Side-chain changes in a nanobody against Embleya arsenate reductase

The starting design was a nanobody (VHH) modelled against arsenate reductase from Embleya, which it met with all three complementarity-determining regions (CDRs) and part of its framework. All structures and binding effects described here were computed, not measured in a laboratory.

Target sequence: MEVWLNPACSKCRAAVDLLDAEGASYTVRRYLEEPPSGAGIEAVLGRLGLEPWDFTRLGEAVAAELGIADWGREAGDRARWVAALAAHPVLIQRPIITADDGHAVVGRSPEAVRSVLG

Starting nanobody: QVQLVESGGGSVQAGGSLRLSCAASGSTSGIRFMGWYRQAPGKQRELVAAILSNGDTNYADFVKGRFTISRDNAKNTVYLQMNSLKPEDTAVYYCKAIVLEDRRLALYEAYWGQGTQVTVSS

Folding the sequences together gives this model.
Amino acid sequence: MEVWLNPACSKCRAAVDLLDAEGASYTVRRYLEEPPSGAGIEAVLGRLGLEPWDFTRLGEAVAAELGIADWGREAGDRARWVAALAAHPVLIQRPIITADDGHAVVGRSPEAVRSVLG
Amino acid sequence: QVQLVESGGGSVQAGGSLRLSCAASGSTSGIRFMGWYRQAPGKQRELVAAILSNGDTNYADFVKGRFTISRDNAKNTVYLQMNSLKPEDTAVYYCKAIVLEDRRLALYEAYWGQGTQVTVSS
């Protein structure tokens, strides 16, 4: 089980607290310090079952600078979104939890975090 | 809400085959993961096989080569083809689904079936 988190994020702390209370074993990736590649982003999107625009933090200043909210959201647009997330990892929604069974979730609710516990 | 119904369990002699089915109904458009777990008496529930929405599969080491997971997207049904069955495969087999309930909130929820008994006699 791997957790992509920002330690300053309250949802990340809540998710880790729940995992710790349940006795789960996990590794932490501080993805702002160790940014994922475009291939790494594509891999995690496949496990999440999301498109890149589904986990982009549109409220970030860089999102406004890019105008990314107005970009196309069709299959041909995926590569542009993934490139933006790789270049600007602050845009990536967190935490991301990859379960041992291979699924991943955005762990922003207790239900999502509990789903990774077998 | 999603409901999962397992079928295809039963009794078979060692070396035999069974095909399990898990039919999902309800708000099925949000399903992102379906998988099979098993639990023998006095043991922890363990992963058997899983399939992601992108078609990638994951198998437990003990199952490698004997079982195959597949999906019929039109029917929202996953199958577990179980070949070369052994007495140690005797368990209740459960279907699990992970459902994305709300994309904007990234709201995920797990659903479990009631289970189907598989008994393999020597």

Numbering is sequential along each chain and follows no antibody scheme. The binder's Phe33, Tyr37, Leu47, Asn58 and Lys96 gathered around Asp101, in a target loop. CDR3 lay across the target strand carrying His103, Val105 and Val106 and the helix carrying Ala112 and Ser115. The binder's Arg32 hydrogen-bonded to the backbone of target Gly49, and its Arg103 formed a salt bridge with target Asp54. Each step mutated the best design so far, called the incumbent, and was compared with it.

The first step put isoleucine in place of Tyr108 in CDR3, and the variant ranked far lower. Tyrosine had rested against target Val105 and Ala112 and hydrogen-bonded to the backbones of Leu48 and Ala112. With isoleucine, the nanobody could not be placed reliably. A short, branched side chain probably could not span the surface covered by an aromatic ring. Tyr108 stayed.

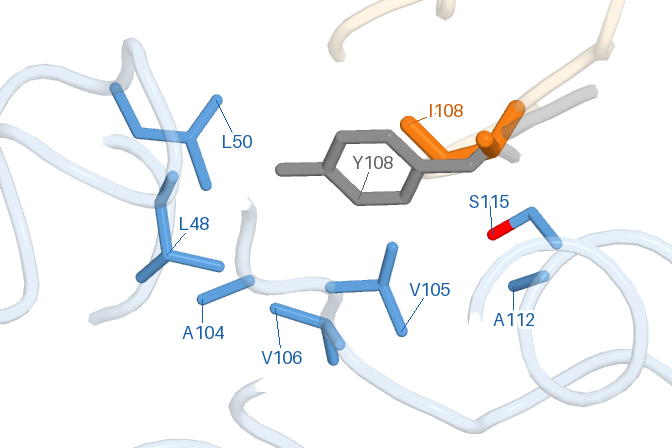
Isoleucine (orange) in place of Tyr108 (gray), with target residues in blue, including Leu48, Val105 and Ala112. These views use one predicted model apiece and draw its polar contacts as dashes; the description keeps to bonds found in a majority of the models.

Valine in place of Ile98, also in CDR3, was predicted to improve binding. Isoleucine had touched target His103, whereas valine touched both His103 and Ser115, and the binder's Leu52 gained contact with target Gly102. Trimming one carbon may have let the surfaces settle closer together. This variant became the incumbent.

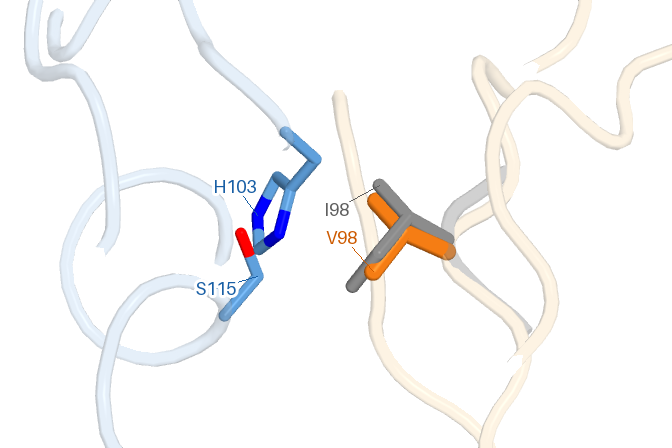
Valine in place of Ile98, with target His103 and Ser115.

Lysine in place of Phe33 in CDR1 brought a large predicted loss. The phenyl ring had lain against target Asp101 and His103, and the variant had no dependable binding orientation. Although lysine might seem a natural partner for aspartate, a flexible, charged chain was probably a poor substitute for a flat packing surface. Phe33 was retained.

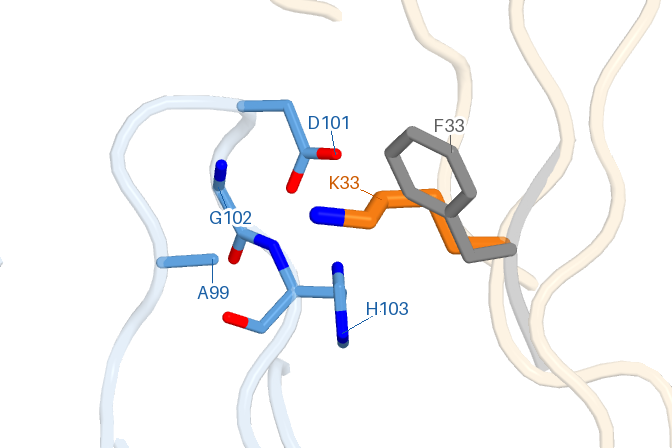
Lysine in place of Phe33, overlaid on the earlier design's pose, with target Asp101, Gly102 and His103.

The next step combined phenylalanine in place of Ser53 in CDR2 with leucine in place of Val98 in CDR3, and the pair ranked far lower. Phe53 made fuller contact with target Gly49, but Leu98 kept only His103 and lost Ser115. The binder's Tyr37 left target Gly118, while its Asn58 and Lys96 lost hydrogen bonds to the backbones of Asp100 and Ser115, respectively. Leucine may have wedged the surfaces apart, although neither mutation was tested alone. Both were discarded.

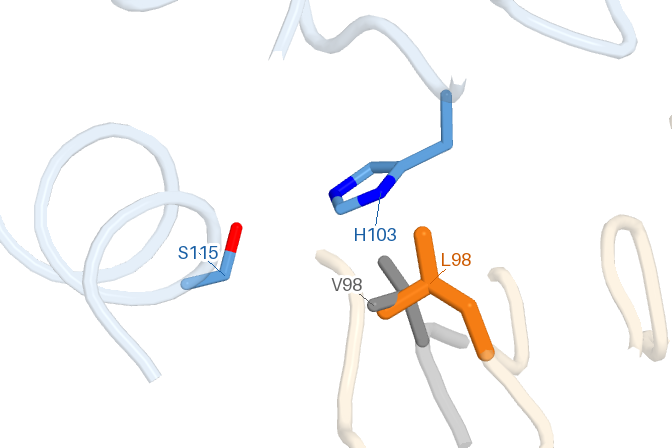
Leucine in place of Val98, with target His103 and Ser115.

Glycine in place of Asn58 in CDR2 was predicted to destabilize the complex severely. Asparagine had hydrogen-bonded to the backbone of target Asp100 and Asp101, and no reliable arrangement emerged for the variant. Glycine both removes a side chain and frees the backbone, so the cause could have been a loosened CDR2 rather than the missing bonds. The incumbent stood.

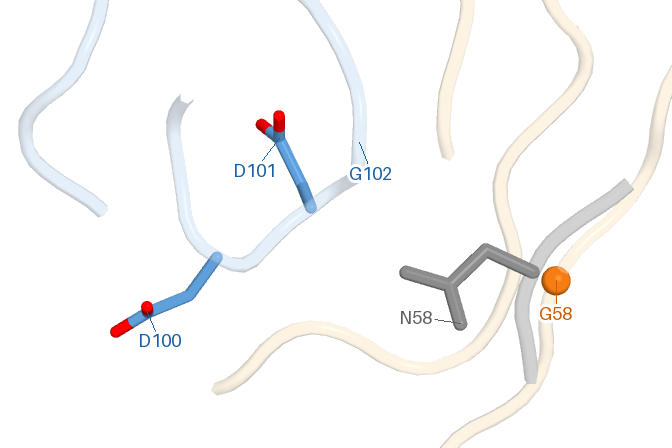
Glycine in place of Asn58, overlaid on the earlier design's pose, with target Asp100, Asp101 and Gly102.

With lysine in place of Arg32 in CDR1, predicted binding was essentially unchanged. Arginine had engaged target Gly49; lysine instead hydrogen-bonded to the backbones of Arg47 and Ala104 and leaned on Leu48, while the binder's Arg103 took over bonding to Gly49. Either long, positive side chain apparently suited these backbone oxygens. The incumbent kept arginine.

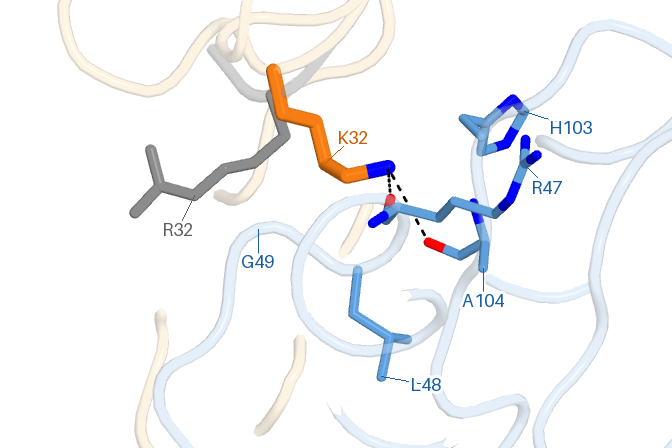
Lysine in place of Arg32, with target Arg47, Leu48, Gly49 and Ala104.

Tyrosine in place of Ser53 in CDR2, together with tryptophan in place of Tyr108 in CDR3, was expected to enhance affinity. Tyr53 covered target Gly49, which serine had only grazed. Trp108 gave up the hydrogen bond to target Leu48 but packed against Leu48 and Leu50, retaining Val105, Val106 and the main-chain bond with Ala112. The binder's Arg103, Ala106 and Leu107 gained contacts with target Leu50, Ser109 and Glu111, respectively, although Asn58 lost its bond to Asp100. Broader rings plausibly buried more nonpolar surface, but the credit could not be divided. Both mutations were carried forward.

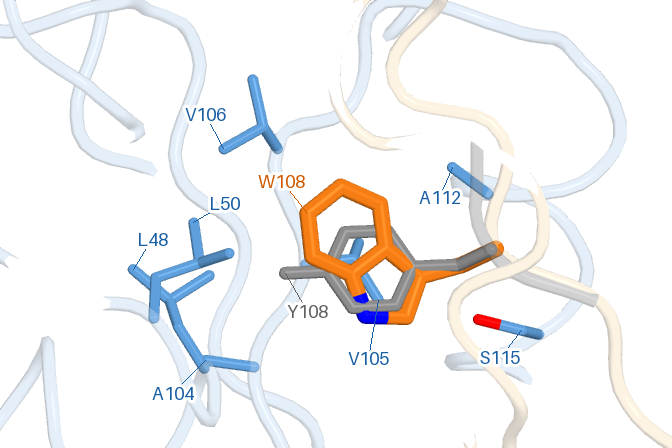
Tryptophan in place of Tyr108, with target Leu48, Leu50, Val105, Val106 and Ala112.

Glycine in place of both Phe33 in CDR1 and Ala106 in CDR3 was predicted to impair binding. Gly33 made no lasting contact, and Gly106 only brushed target Val106 and no longer bonded to Ser109. The binder's Ala50 and Asn58 settled against target Asp101, but Lys96 lost its salt bridge there, and Leu107 and Trp108 lost some packing. Lost bulk or added flexibility at either site could have been responsible. Neither mutation was kept.

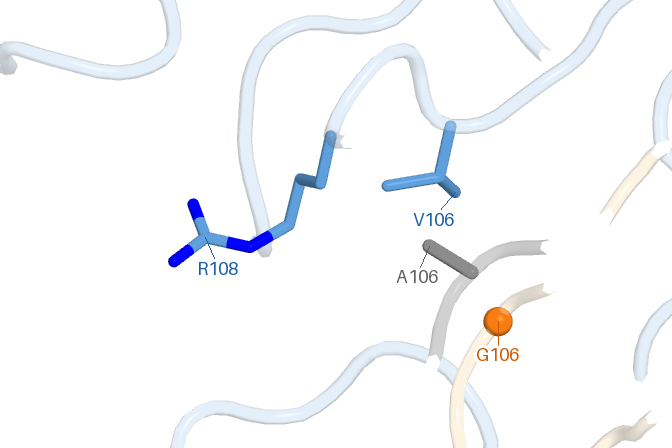
Glycine in place of Ala106, with target Val106 and Arg108.

Tyrosine in place of Glu109 in CDR3 ranked about level with the incumbent. Glutamate had scarcely reached target Ser115. Tyrosine lay against target Glu111, but the binder's Ala106 lost its packing with Val106. The changes may have cancelled out, and Glu109 stayed.

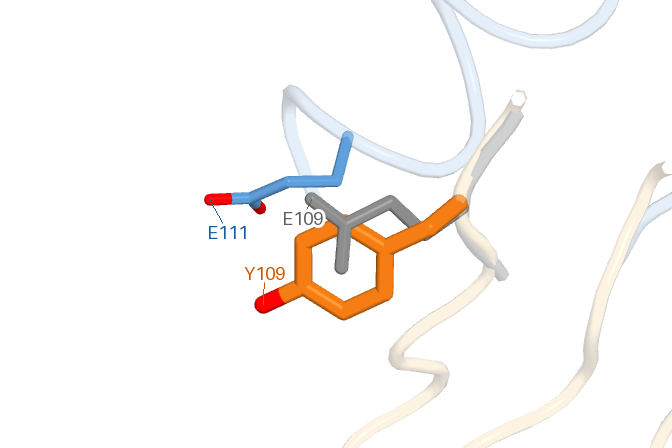
Tyrosine in place of Glu109, with target Glu111.

Alanine in place of Leu105 in CDR3 made no appreciable difference to predicted affinity. Both side chains merely skimmed target Ser109, suggesting that this position contributed little to the interface. The mutation was not adopted.

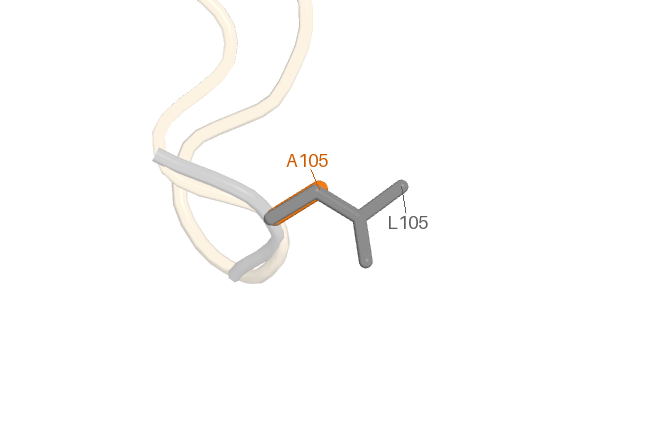
Alanine in place of Leu105, with no target residue near enough to draw.

Tyrosine in place of Arg32 in CDR1 was expected to reduce affinity sharply. Arginine had packed against target Gly49 and bonded to its backbone, whereas the variant found no convincing placement. A rigid, neutral ring probably could not reach backbone oxygens as arginine and lysine had. Arg32 remained.

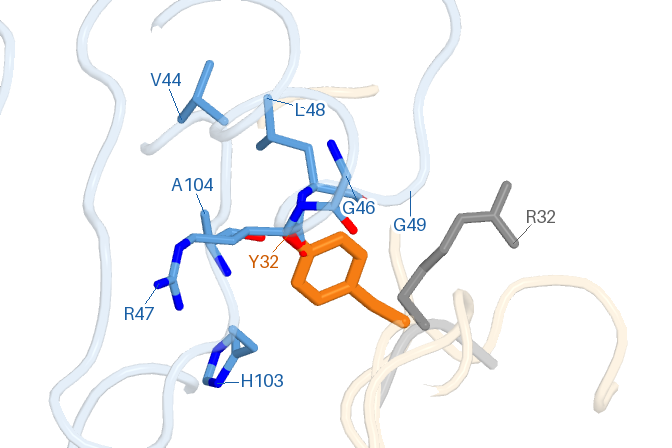
Tyrosine in place of Arg32, overlaid on the earlier design's pose, with target Arg47, Leu48 and Gly49.

Proline in place of Leu52 in CDR2 ranked lower. Proline preserved the contact with target Gly102, and the binder's Asn58 regained its bond to Asp100, but CDR3 lost contacts with target Leu50, Ser109 and Glu111. Proline's constrained backbone may have shifted how the whole nanobody sat. Leucine was retained.

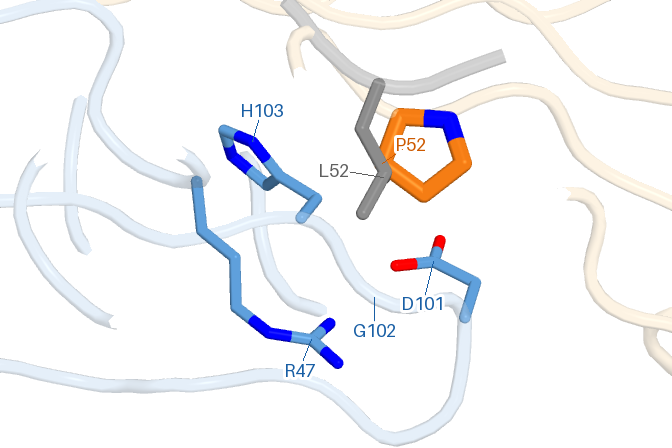
Proline in place of Leu52, with target Arg47, Asp101, Gly102 and His103.

Leucine in place of Ala106 in CDR3 gave a predicted gain. Alanine had touched target Val106 and made a backbone hydrogen bond to Ser109. Leucine lost that bond but reached Leu50 as well as Val106, while the binder's Arg103 and Leu107 let go of Leu50 and Glu111. Filling the hydrophobic patch beside the binder's Trp108 apparently outweighed those losses. This variant became the incumbent.

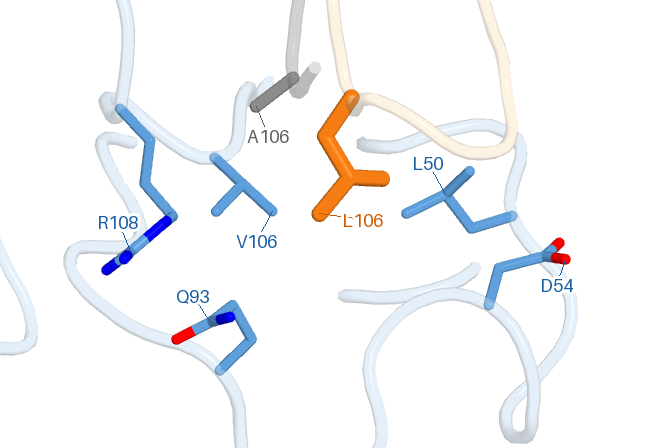
Leucine in place of Ala106, with target Leu50, Asp54, Gln93, Val106 and Arg108.

Serine in place of Asn54 in CDR2 left the ranking much as it was. Asparagine had rested on target Gly46, which the shorter serine hardly reached, so that contact seemed to matter little. The incumbent was unchanged.

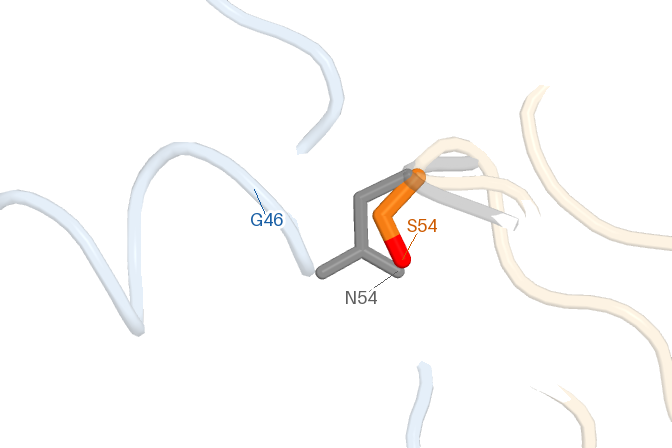
Serine in place of Asn54, with target Gly46.

Alanine in place of Arg32 in CDR1 was predicted to impair binding greatly. Alanine made only glancing contact with target Leu48 and Gly49. The binder's Arg103 picked up Gly49 and Leu50, but its Tyr37, Arg45 and Lys96 lost contacts with the target's terminal Leu117 and Gly118. A long, positive residue here may therefore have helped seat distant parts of the interface. Arginine was kept.

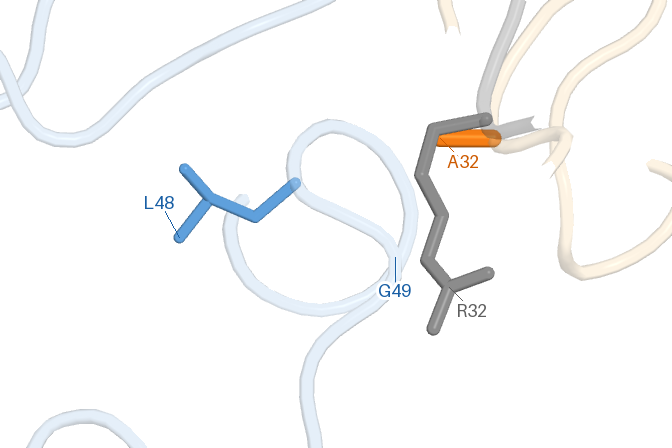
Alanine in place of Arg32, with target Leu48 and Gly49.

Histidine in place of Leu107 in CDR3 was predicted to be roughly neutral. Leucine had only just reached target Ser109, and histidine made no persistent contact, consistent with a side chain outside the core of the interface. Leu107 stayed.

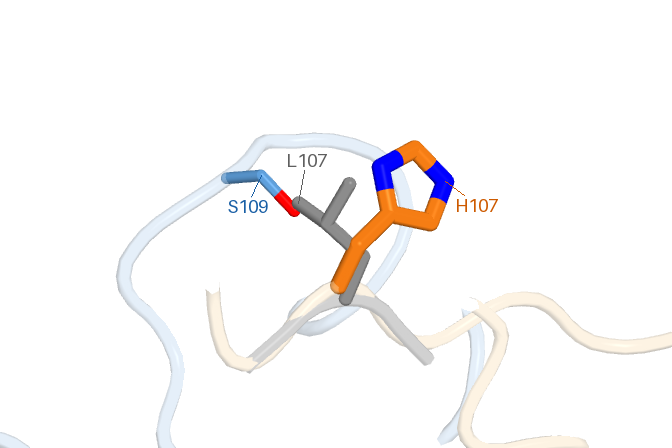
Histidine in place of Leu107, with target Ser109.

Glycine in place of Asn54 in CDR2 ranked alongside the incumbent. Steady contact with target Gly46 disappeared, supporting the inference from serine that it was dispensable. The mutation was not carried forward.

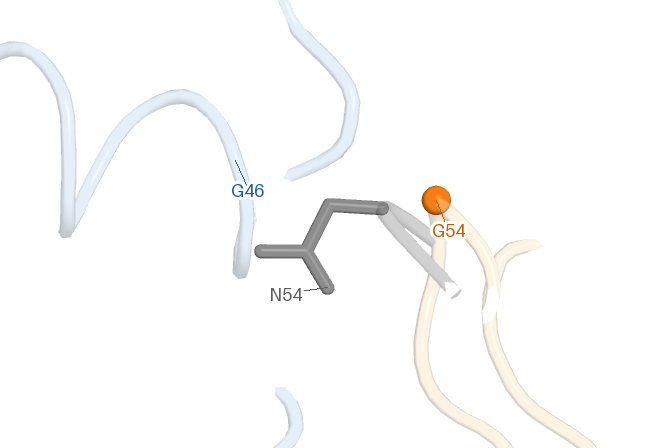
Glycine in place of Asn54, with target Gly46.

Threonine in place of Asn58 in CDR2 left expected affinity about the same. It lost the hydrogen bonds to target Asp100 and Asp101, keeping only a faint touch on Asp101. Those bonds thus seemed unnecessary, and the earlier loss with glycine more likely reflected flexibility or the absence of any side chain. Asn58 remained.

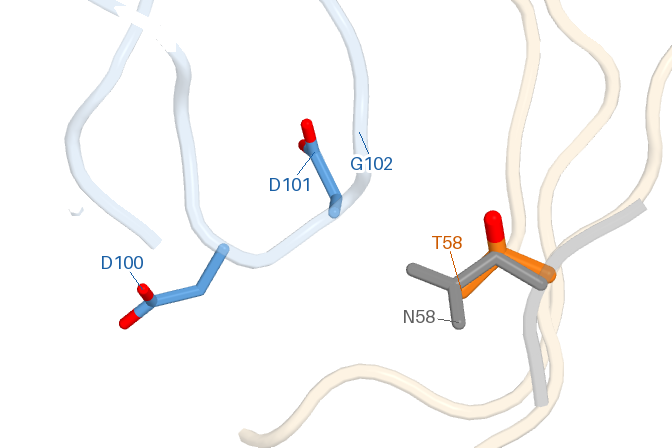
Threonine in place of Asn58, with target Asp100, Asp101 and Gly102.

The best design overall carried Tyr53, Val98, Leu106 and Trp108. It ranked far higher than the starting nanobody, and its interface was predicted with confidence.

Final nanobody: QVQLVESGGGSVQAGGSLRLSCAASGSTSGIRFMGWYRQAPGKQRELVAAILYNGDTNYADFVKGRFTISRDNAKNTVYLQMNSLKPEDTAVYYCKAVVLEDRRLLLWEAYWGQGTQVTVSS

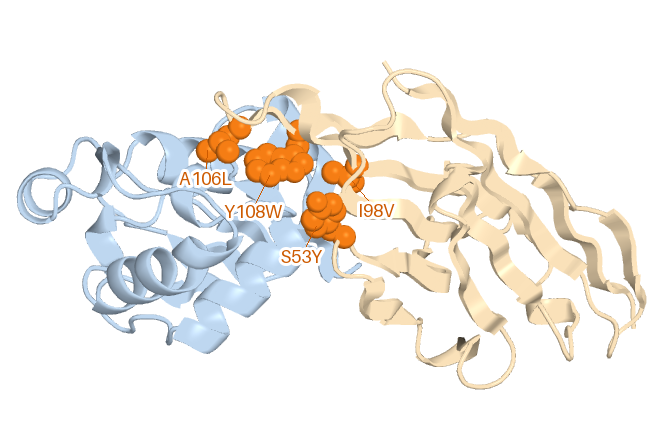
The final complex, with the target pale blue, the binder pale orange and side chains that differ from the start as orange spheres.

The predictions favored a binder that covered the target's hydrophobic patch of Leu48, Leu50, Val105, Val106 and Ala112, using a large aromatic residue at binder position 108 and leucine at 106. They favored compact valine at 98, against target His103 and Ser115, and a long, positive side chain at 32, facing the backbone around target Gly49. The binder's Tyr53 also lay on Gly49, although its benefit was never separated from that of Trp108. The best design retained Phe33 against target Asp101 and His103, along with salt bridges from Lys96 to Asp101 and from Arg103 to Asp54, which were never tested directly.

The predictions disfavored isoleucine at binder position 108, lysine at 33, alanine or tyrosine at 32, proline at 52 and glycine at 58. Leucine at 98, phenylalanine at 53 and glycine at 33 or 106 were suspect only as members of pairs. Positions 54, 105, 107 and 109 tolerated the replacements tried, as 58 tolerated threonine, but offered no predicted gain.